Mutational analysis of a minibinder against an ABC transporter ATPase

The starting design is a 69-residue minibinder that lays two strands against the ATPase component of an ABC-type multidrug transport system from Dictyoglomus thermophilum. Every structure and binding outcome described here is computed, and none is measured.

Target sequence: MGGERNLYTRLSAIENLEYFADLYGVPYKNRKEKIKELLEIVGLPSNRLKDKVETYSKGMKQKLQIARGLINDPEIIFLDEPTIGLDPIGAREIRNIIKRLKNMKKPLFLRVITCRK

Starting binder sequence: SEKAIALRIISRPREELKQKKGGIVIEISSKEKRALMREFRAARKSDSPESRAIRELMKKMSFVRNPNV

Predicted starting complex, target first:
């Protein structure tokens, strides 16, 4: 099942998502764009995307796990107690991401549909 | 519907189906996770219509473990 795997802490966020995209057979077409959109959706700062995950805060690691959980476009994503272990600021950031995910159309699906021409 | 099956397994009201938003995001407790895993294991052993529906849910879902626990 997607989401049981650990992050590769010696790889960056981008490298982790590329690895899992390969693992789950995500098509190469538009993959880079999909990864960048996922990282933006979960609020990872663009200037941290090439840093090794081992340098990430607990909140940043949780953001990346959420992005990984979305890489194969699931219809349902279960978050297993997603704020446990975070300080109040980090927990609020994760809850804001969850709210955003609940309210948005699947932009990756929508973009693929609208780019058919 | 895979969404209805998931909500039934974790004993949540069907009202969570009414929102016409993107994919469903559900925060689960340890008890709810254990219920899902128990049903998923049972579904692998059966060919009933419900077990087949649960197996289809399993293909379309993702668990996000908390990396800090």
């Amino acid at each position: 099942m997607g989401g049981e795997r650990n992050l590769y802490t010696r790889l960056s966020a981008i490298e982790n998502l590329e690895y899992f995209a390969d693992l789950y057979g995500v098509p190469y077409k538009n993959r880079k764009e999909k990864i960048k959109e996922l990282l933006e959706i979960v609020g990872l700062p663009s200037n941290r995307l090439k840093d090794k995950v081992e340098t990430y805060s607990k909140g940043m690691k949780q953001k990346l796990q959420i992005a990984r959980g979305l890489i194969n476009d699931p219809e349902i994503i279960f978050l297993d107690e997603p704020t446990i272990g975070l300080d109040p600021i980090g927990a609020r950031e994760i809850r804001n991401i969850i709210k955003r995910l609940k309210n948005m159309k699947k932009p990756l699906f929508l973009r693929v549909i609208t780019c058919r021409k | 519907s895979e969404k209805a099956i998931a909500l039934r397994i974790i004993s949540r009201p069907r009202e969570e189906l009414k929102q016409k938003k993107g994919g469903i995001v559900i925060e689960i407790s340890s008890k709810e996770k254990r219920a899902l895993m128990r049903e998923f294991r049972a579904a692998r052993k059966s060919d009933s219509p419900e077990s087949r529906a649960i197996r289809e849910l399993m293909k379309k879902m993702s668990f996000v473990r908390n990396p800090n626990v």

Both binder strands pair through their backbones with the target strand running from I76 to D80. Binder L36, L57, M61 and F63 gather around target I76 and F78, while binder K33 forms a salt bridge with target D80. The binder's tail reaches target K58, K61, Q62, Q65 and I84. Each step mutates the best design so far, called the incumbent, and is judged against it. All mutations are in the binder.

Step 1 makes V25T, and the predicted affinity improves. Valine sits against target I77, L79, L101 and K102, whereas the similarly sized but more polar threonine only grazes target I98, K102 and V112. The pose shifts: binder I24 loses its backbone bonds to target E75 and I77, while binder I10 reaches target R111 and binder L17 meets target F109 and R111. The gain may come from this rearrangement more than from threonine's own contacts. V25T is carried forward.

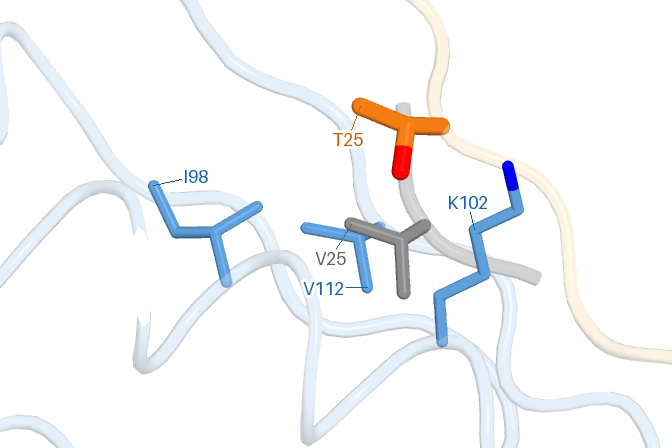
V25T near target I98, K102 and V112, with the old binder laid onto the new pose, the old side chain gray, the new one orange and target residues blue. Here and below, any dashes link polar atoms that lie close in one sampled model; the description keeps to bonds found in a majority of the models.

Step 2 makes E16M/E27D, and this variant is expected to bind about as tightly as the incumbent. Position 16 has no lasting target contact with either side chain. The shorter aspartate keeps the salt bridge to target R116 and adds a hydrogen bond to target T114, but backbone bonds to target L110 and R111 disappear elsewhere. Neither mutation is kept.

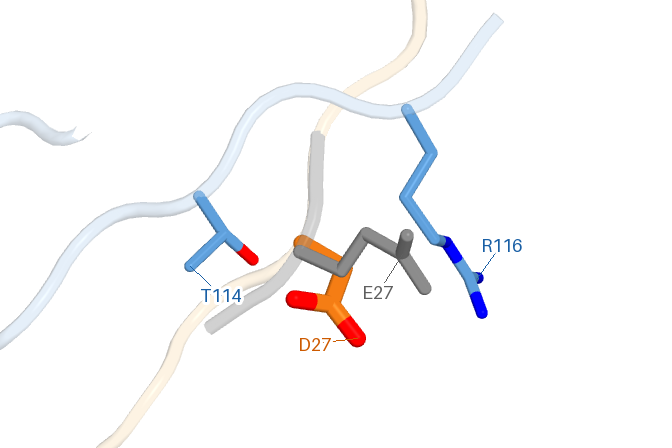
E27D with target T114 and R116.

Once L36K is made in step 3, the modelled interaction is undermined. Leucine, in the binder's second helix, lightly contacts target F78, and lysine finds no stable partner. A charge is probably unwelcome beside this hydrophobic patch, and L36 stays.

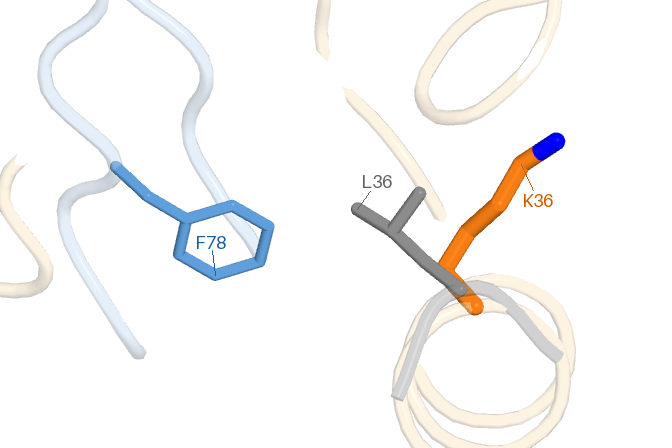
L36K with target F78.

Following E15N/E16M in step 4, the complex shows essentially unchanged predicted binding. Neither position in the first helix engages the target before or after. Nearby, binder L17 releases target F109 and R111, while binder S11, R12 and Q19 pick up target R111, E75 and F109, respectively. These exchanges may cancel, and the incumbent stands.

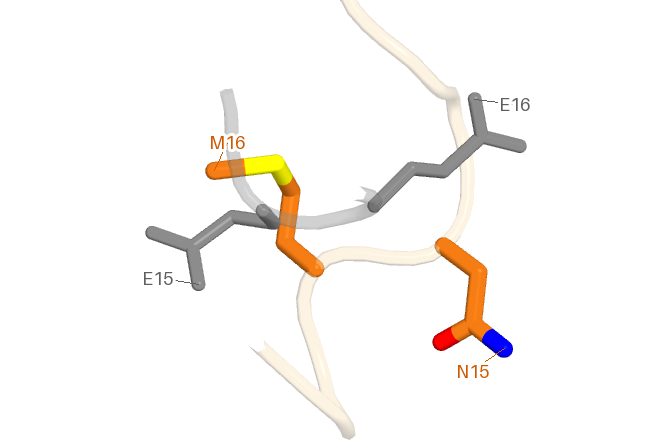
E15N/E16M, with the old binder laid onto the new pose and no target residue close enough to draw.

The E27D variant of step 5 is computed to be much the same as the incumbent in binding. Aspartate again bridges to target R116 and hydrogen-bonds to target T114, though it loses glutamate's close fit against the arginine. Either acid appears adequate in this background, and E27 remains.

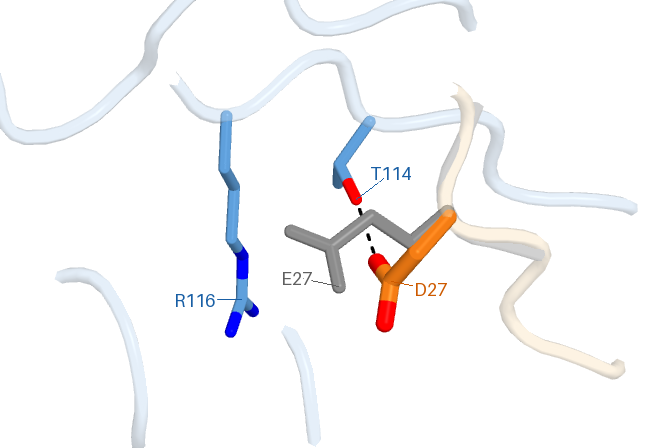
E27D beside target T114 and R116.

For E16M/T25I in step 6, the predicted affinity holds steady. Binder M16 remains without a partner, but isoleucine restores the contacts that valine had with target I77, L79, L101 and K102. The pose shifts, and the binder's first helix trades target F109 and R111 for E75, I76 and F78. The two arrangements seem comparably favorable, and the pair is not adopted.

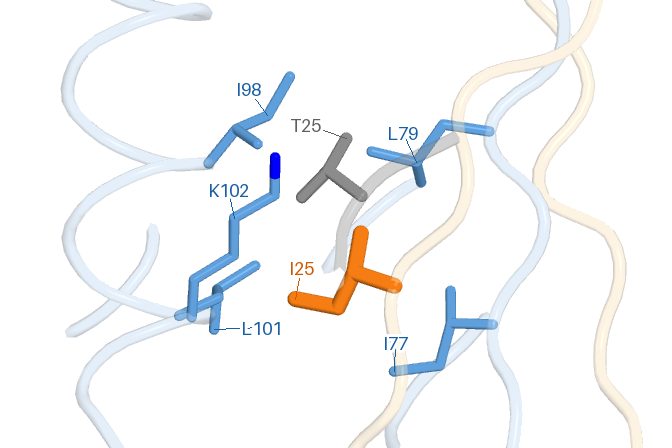
T25I with target I77, L79, I98, L101 and K102, the old binder laid onto the new pose.

Step 7 makes S30Y, which taken alone is expected to leave binding about as tight as before. Like serine, tyrosine only skims target C115, R116 and K117, so the ring apparently finds little surface to bury. Binder N66 settles against target I84 without evident benefit, and S30 stays.

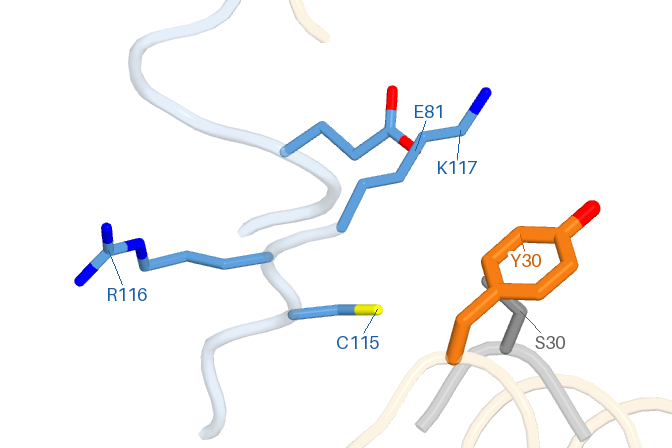
S30Y with target E81, C115, R116 and K117.

Once R44T is made in step 8, the modelled interaction is preserved. Arginine's marginal contact with target M1 disappears, and binder M58 meets that residue instead. The long, charged side chain seems dispensable, but the incumbent is unchanged.

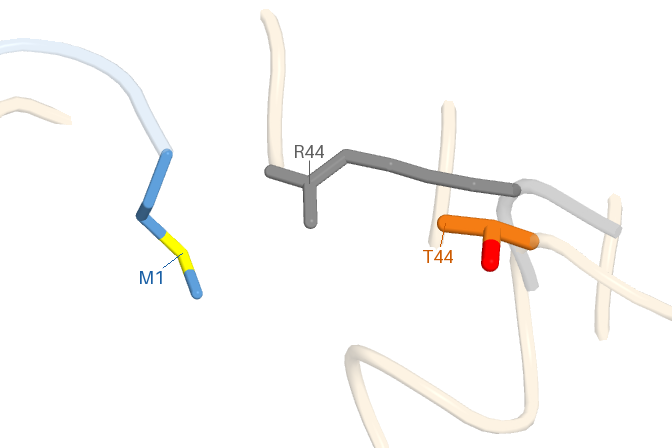
R44T with target M1.

Following K33V in step 9, the complex shows impaired predicted binding. Lysine rests against target F78, D80 and C115 and pairs its charge with the aspartate. Valine keeps target F78 and C115 but loses D80. The missing salt bridge is the likely cost, despite a new one between binder K60 and target E75. K33 is retained.

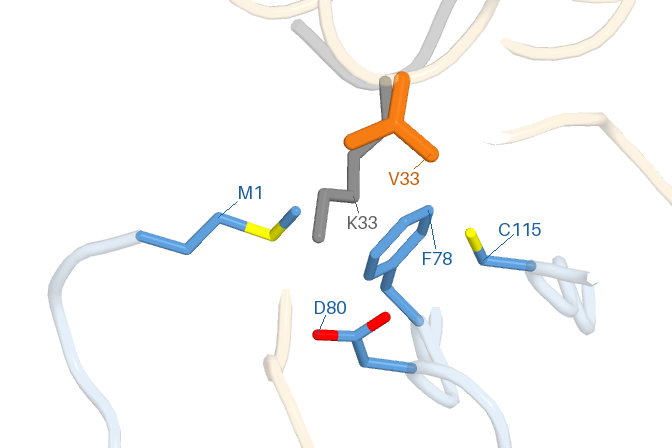
K33V with target M1, F78, D80 and C115.

The L36E variant of step 10 is predicted to be a far weaker binder than the incumbent. It cannot be placed reliably on the target, so its contacts cannot be interpreted. Since both charges fare poorly here, leucine probably matters for its hydrophobicity, perhaps supporting the binder's own fold as well as bordering target F78. The mutation is discarded.

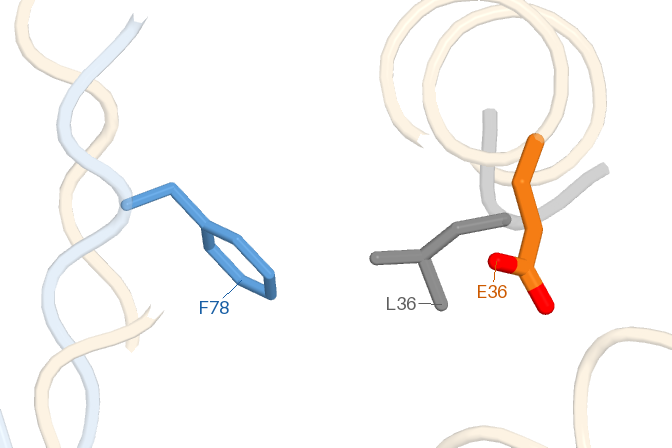
L36E with target F78.

For R14I/I24E in step 11, the predicted affinity improves. Binder position 14 exchanges a faint contact with target E75 for a hydrophobic one with target F109. Glutamate at 24 keeps the backbone bonds to target L110 and V112 and adds a salt bridge to target R111, which isoleucine could only lean against. Either change could contribute, and neither is tested alone. Both join V25T in the incumbent.

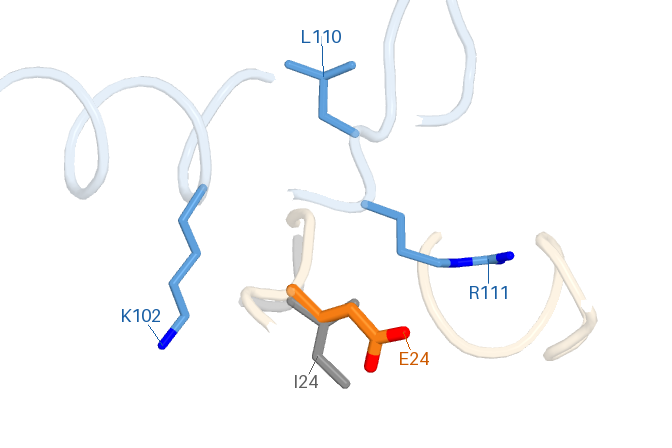
I24E with target K102, L110 and R111.

Step 12 makes E27D in this new background, and the variant is expected to bind less tightly than the incumbent. Aspartate forms a salt bridge with target R116, where glutamate now has only a close contact, so the local chemistry does not explain the decline. The first helix also rearranges its contacts, with binder L17 and K18 leaving target F109. A previously neutral mutation can evidently depend on its surroundings, and E27 stays.

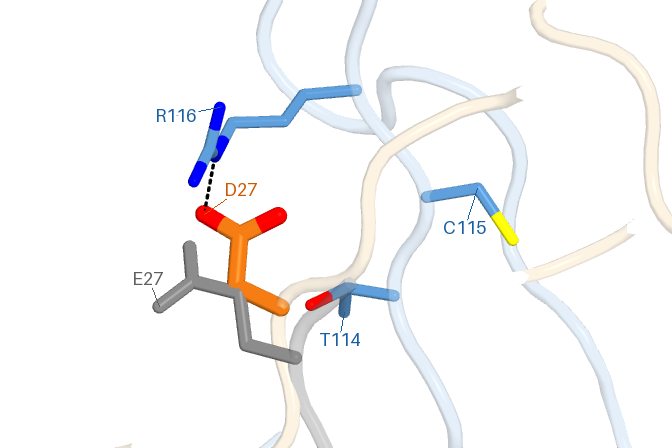
E27D with target T114, C115 and R116.

Once S30Y is made in step 13, the modelled interaction is preserved. Serine's hydrogen bond to the backbone of target R116 gives way to glancing contacts with target C115, R116 and K117. That bond seems to add little, and tyrosine is again left out.

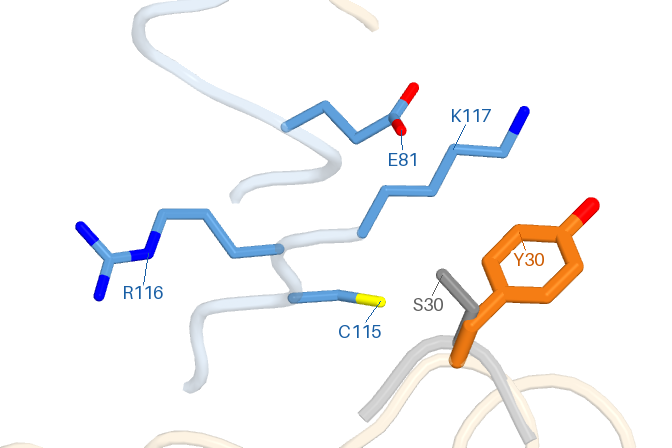
S30Y beside target E81, C115, R116 and K117.

Following R65N in step 14, the complex shows impaired predicted binding. Arginine, just past the binder's second strand, brushes target E4, N6, Q62 and Q65, while asparagine brushes only target Q62 and D80. Binder F63 also loses its fit against target E4 and D80, as does binder E24 against target R111. Arginine may help organize nearby contacts, and it is retained.

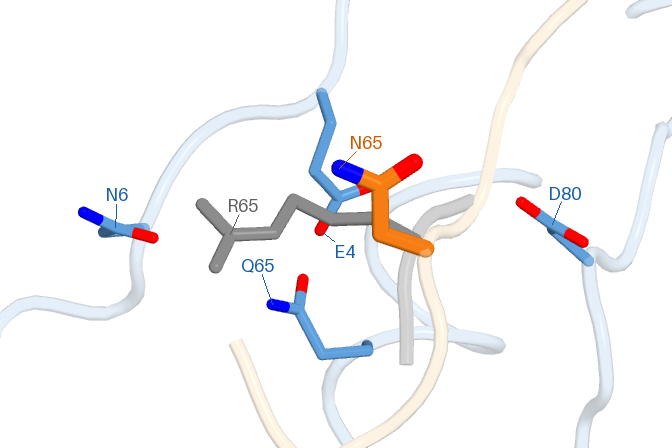
R65N with target E4, N6, Q65 and D80.

The E24I/T25V variant of step 15 is computed to be a weaker binder than the incumbent. Restoring these starting residues shifts the pose, returning the binder's first strand to target I77 and L79 and setting valine against target L79, L101 and K102. Binder position 24 loses its salt bridge to target R111 and its backbone bonds to target L110 and V112. These losses may outweigh the recovered contacts, and the reversion is dropped.

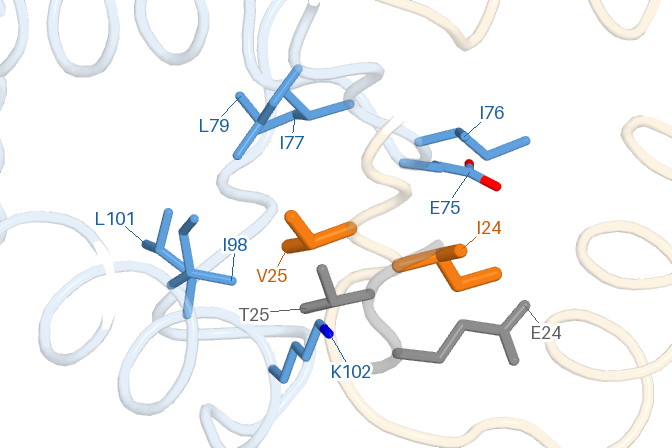
E24I/T25V with target E75, I76, I77, L79, I98, L101 and K102, the old binder laid onto the new pose.

For I28L in step 16, the predicted affinity holds steady. Leucine keeps the contacts with target F78 and I113 and the backbone bond to target T114, but gives up target C115 and R116. Either hydrophobic shape seems to serve, and I28 remains.

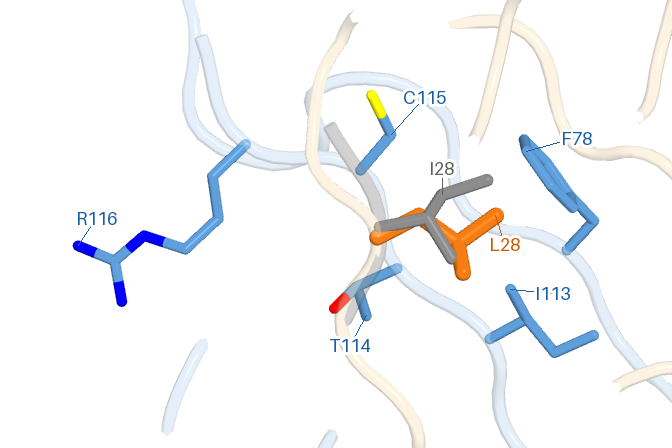
I28L with target F78, I113, T114, C115 and R116.

Step 17 makes T25V/F40L, and this variant is expected to bind about as tightly as the incumbent. Valine fits more closely against target I98, K102 and V112 without shifting the pose, and neither side chain at binder position 40 holds a target contact. This suggests that the decline in step 15 involves E24I, although F40L clouds the comparison. Neither mutation is kept.

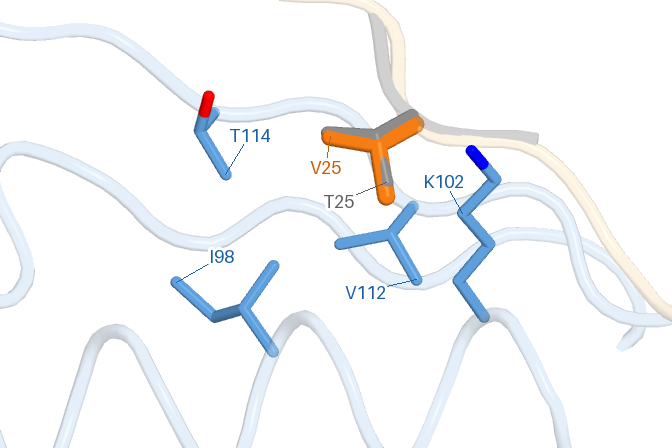
T25V with target I98, K102, V112 and T114.

Once P13L is made in step 18, the modelled interaction is strengthened. Proline only grazes target R111, whereas leucine lies against target I76 and is joined there by binder L17. Binder R12 releases target R111, and binder L17 and K18 leave target F109. Covering the hydrophobic I76 plausibly repays these losses, and replacing proline may also suit the first helix. P13L is carried forward.

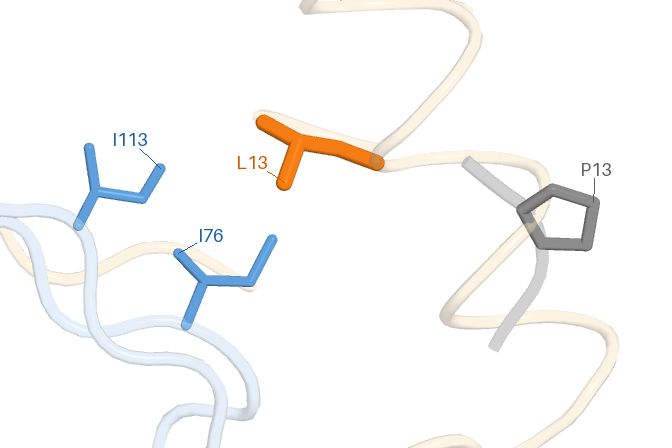
P13L with target I76 and I113, the old binder laid onto the new pose.

The best design overall is P13L/R14I/I24E/V25T. It is predicted to bind far better than the starting design, and its interface is modelled with confidence.

Final binder sequence: SEKAIALRIISRLIEELKQKKGGETIEISSKEKRALMREFRAARKSDSPESRAIRELMKKMSFVRNPNV

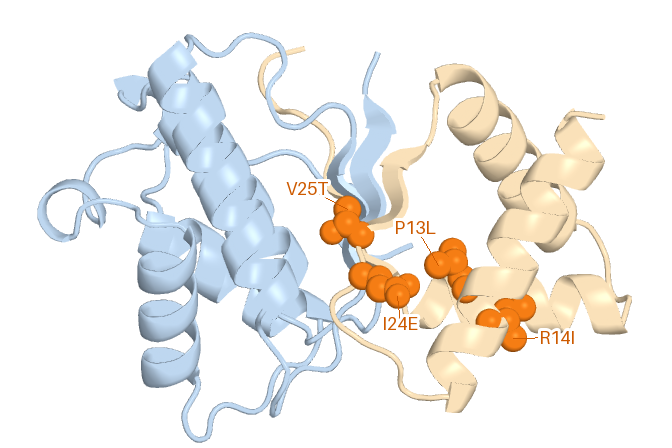
The whole final complex, with the target pale blue, the binder pale orange and side chains that differ from the start as orange spheres.

The predictions favor a binder that pairs with the target strand from I76 to D80 and covers its hydrophobic side chains. In the final design, binder K60, S62 and V64 supply the backbone bonds. Nonpolar binder residues L13, L17 and M61 cover target I76, binder I28, M37, M61 and F63 surround target F78, and binder V64 meets target I66, I77 and L79. The binder's tail adds hydrogen bonds from N66 and N68 and close contacts from P67 and V69.

The predictions also favor lysine at binder position 33, opposite target D80, along with leucine at 36 and arginine at 65, although the last two make only modest direct contact. Binder I14 and E24 are favored as a pair, but their contacts with target F109 and R111 are not steady features of the final interface. Binder position 25 accepts threonine or, in some combinations, valine or isoleucine, and positions 15, 16, 30, 40 and 44 tolerate the substitutions tried. The changes to avoid are a charge at 36, valine at 33, asparagine at 65 and, once I14 and E24 are present, aspartate at 27 or the joint reversion of 24 and 25.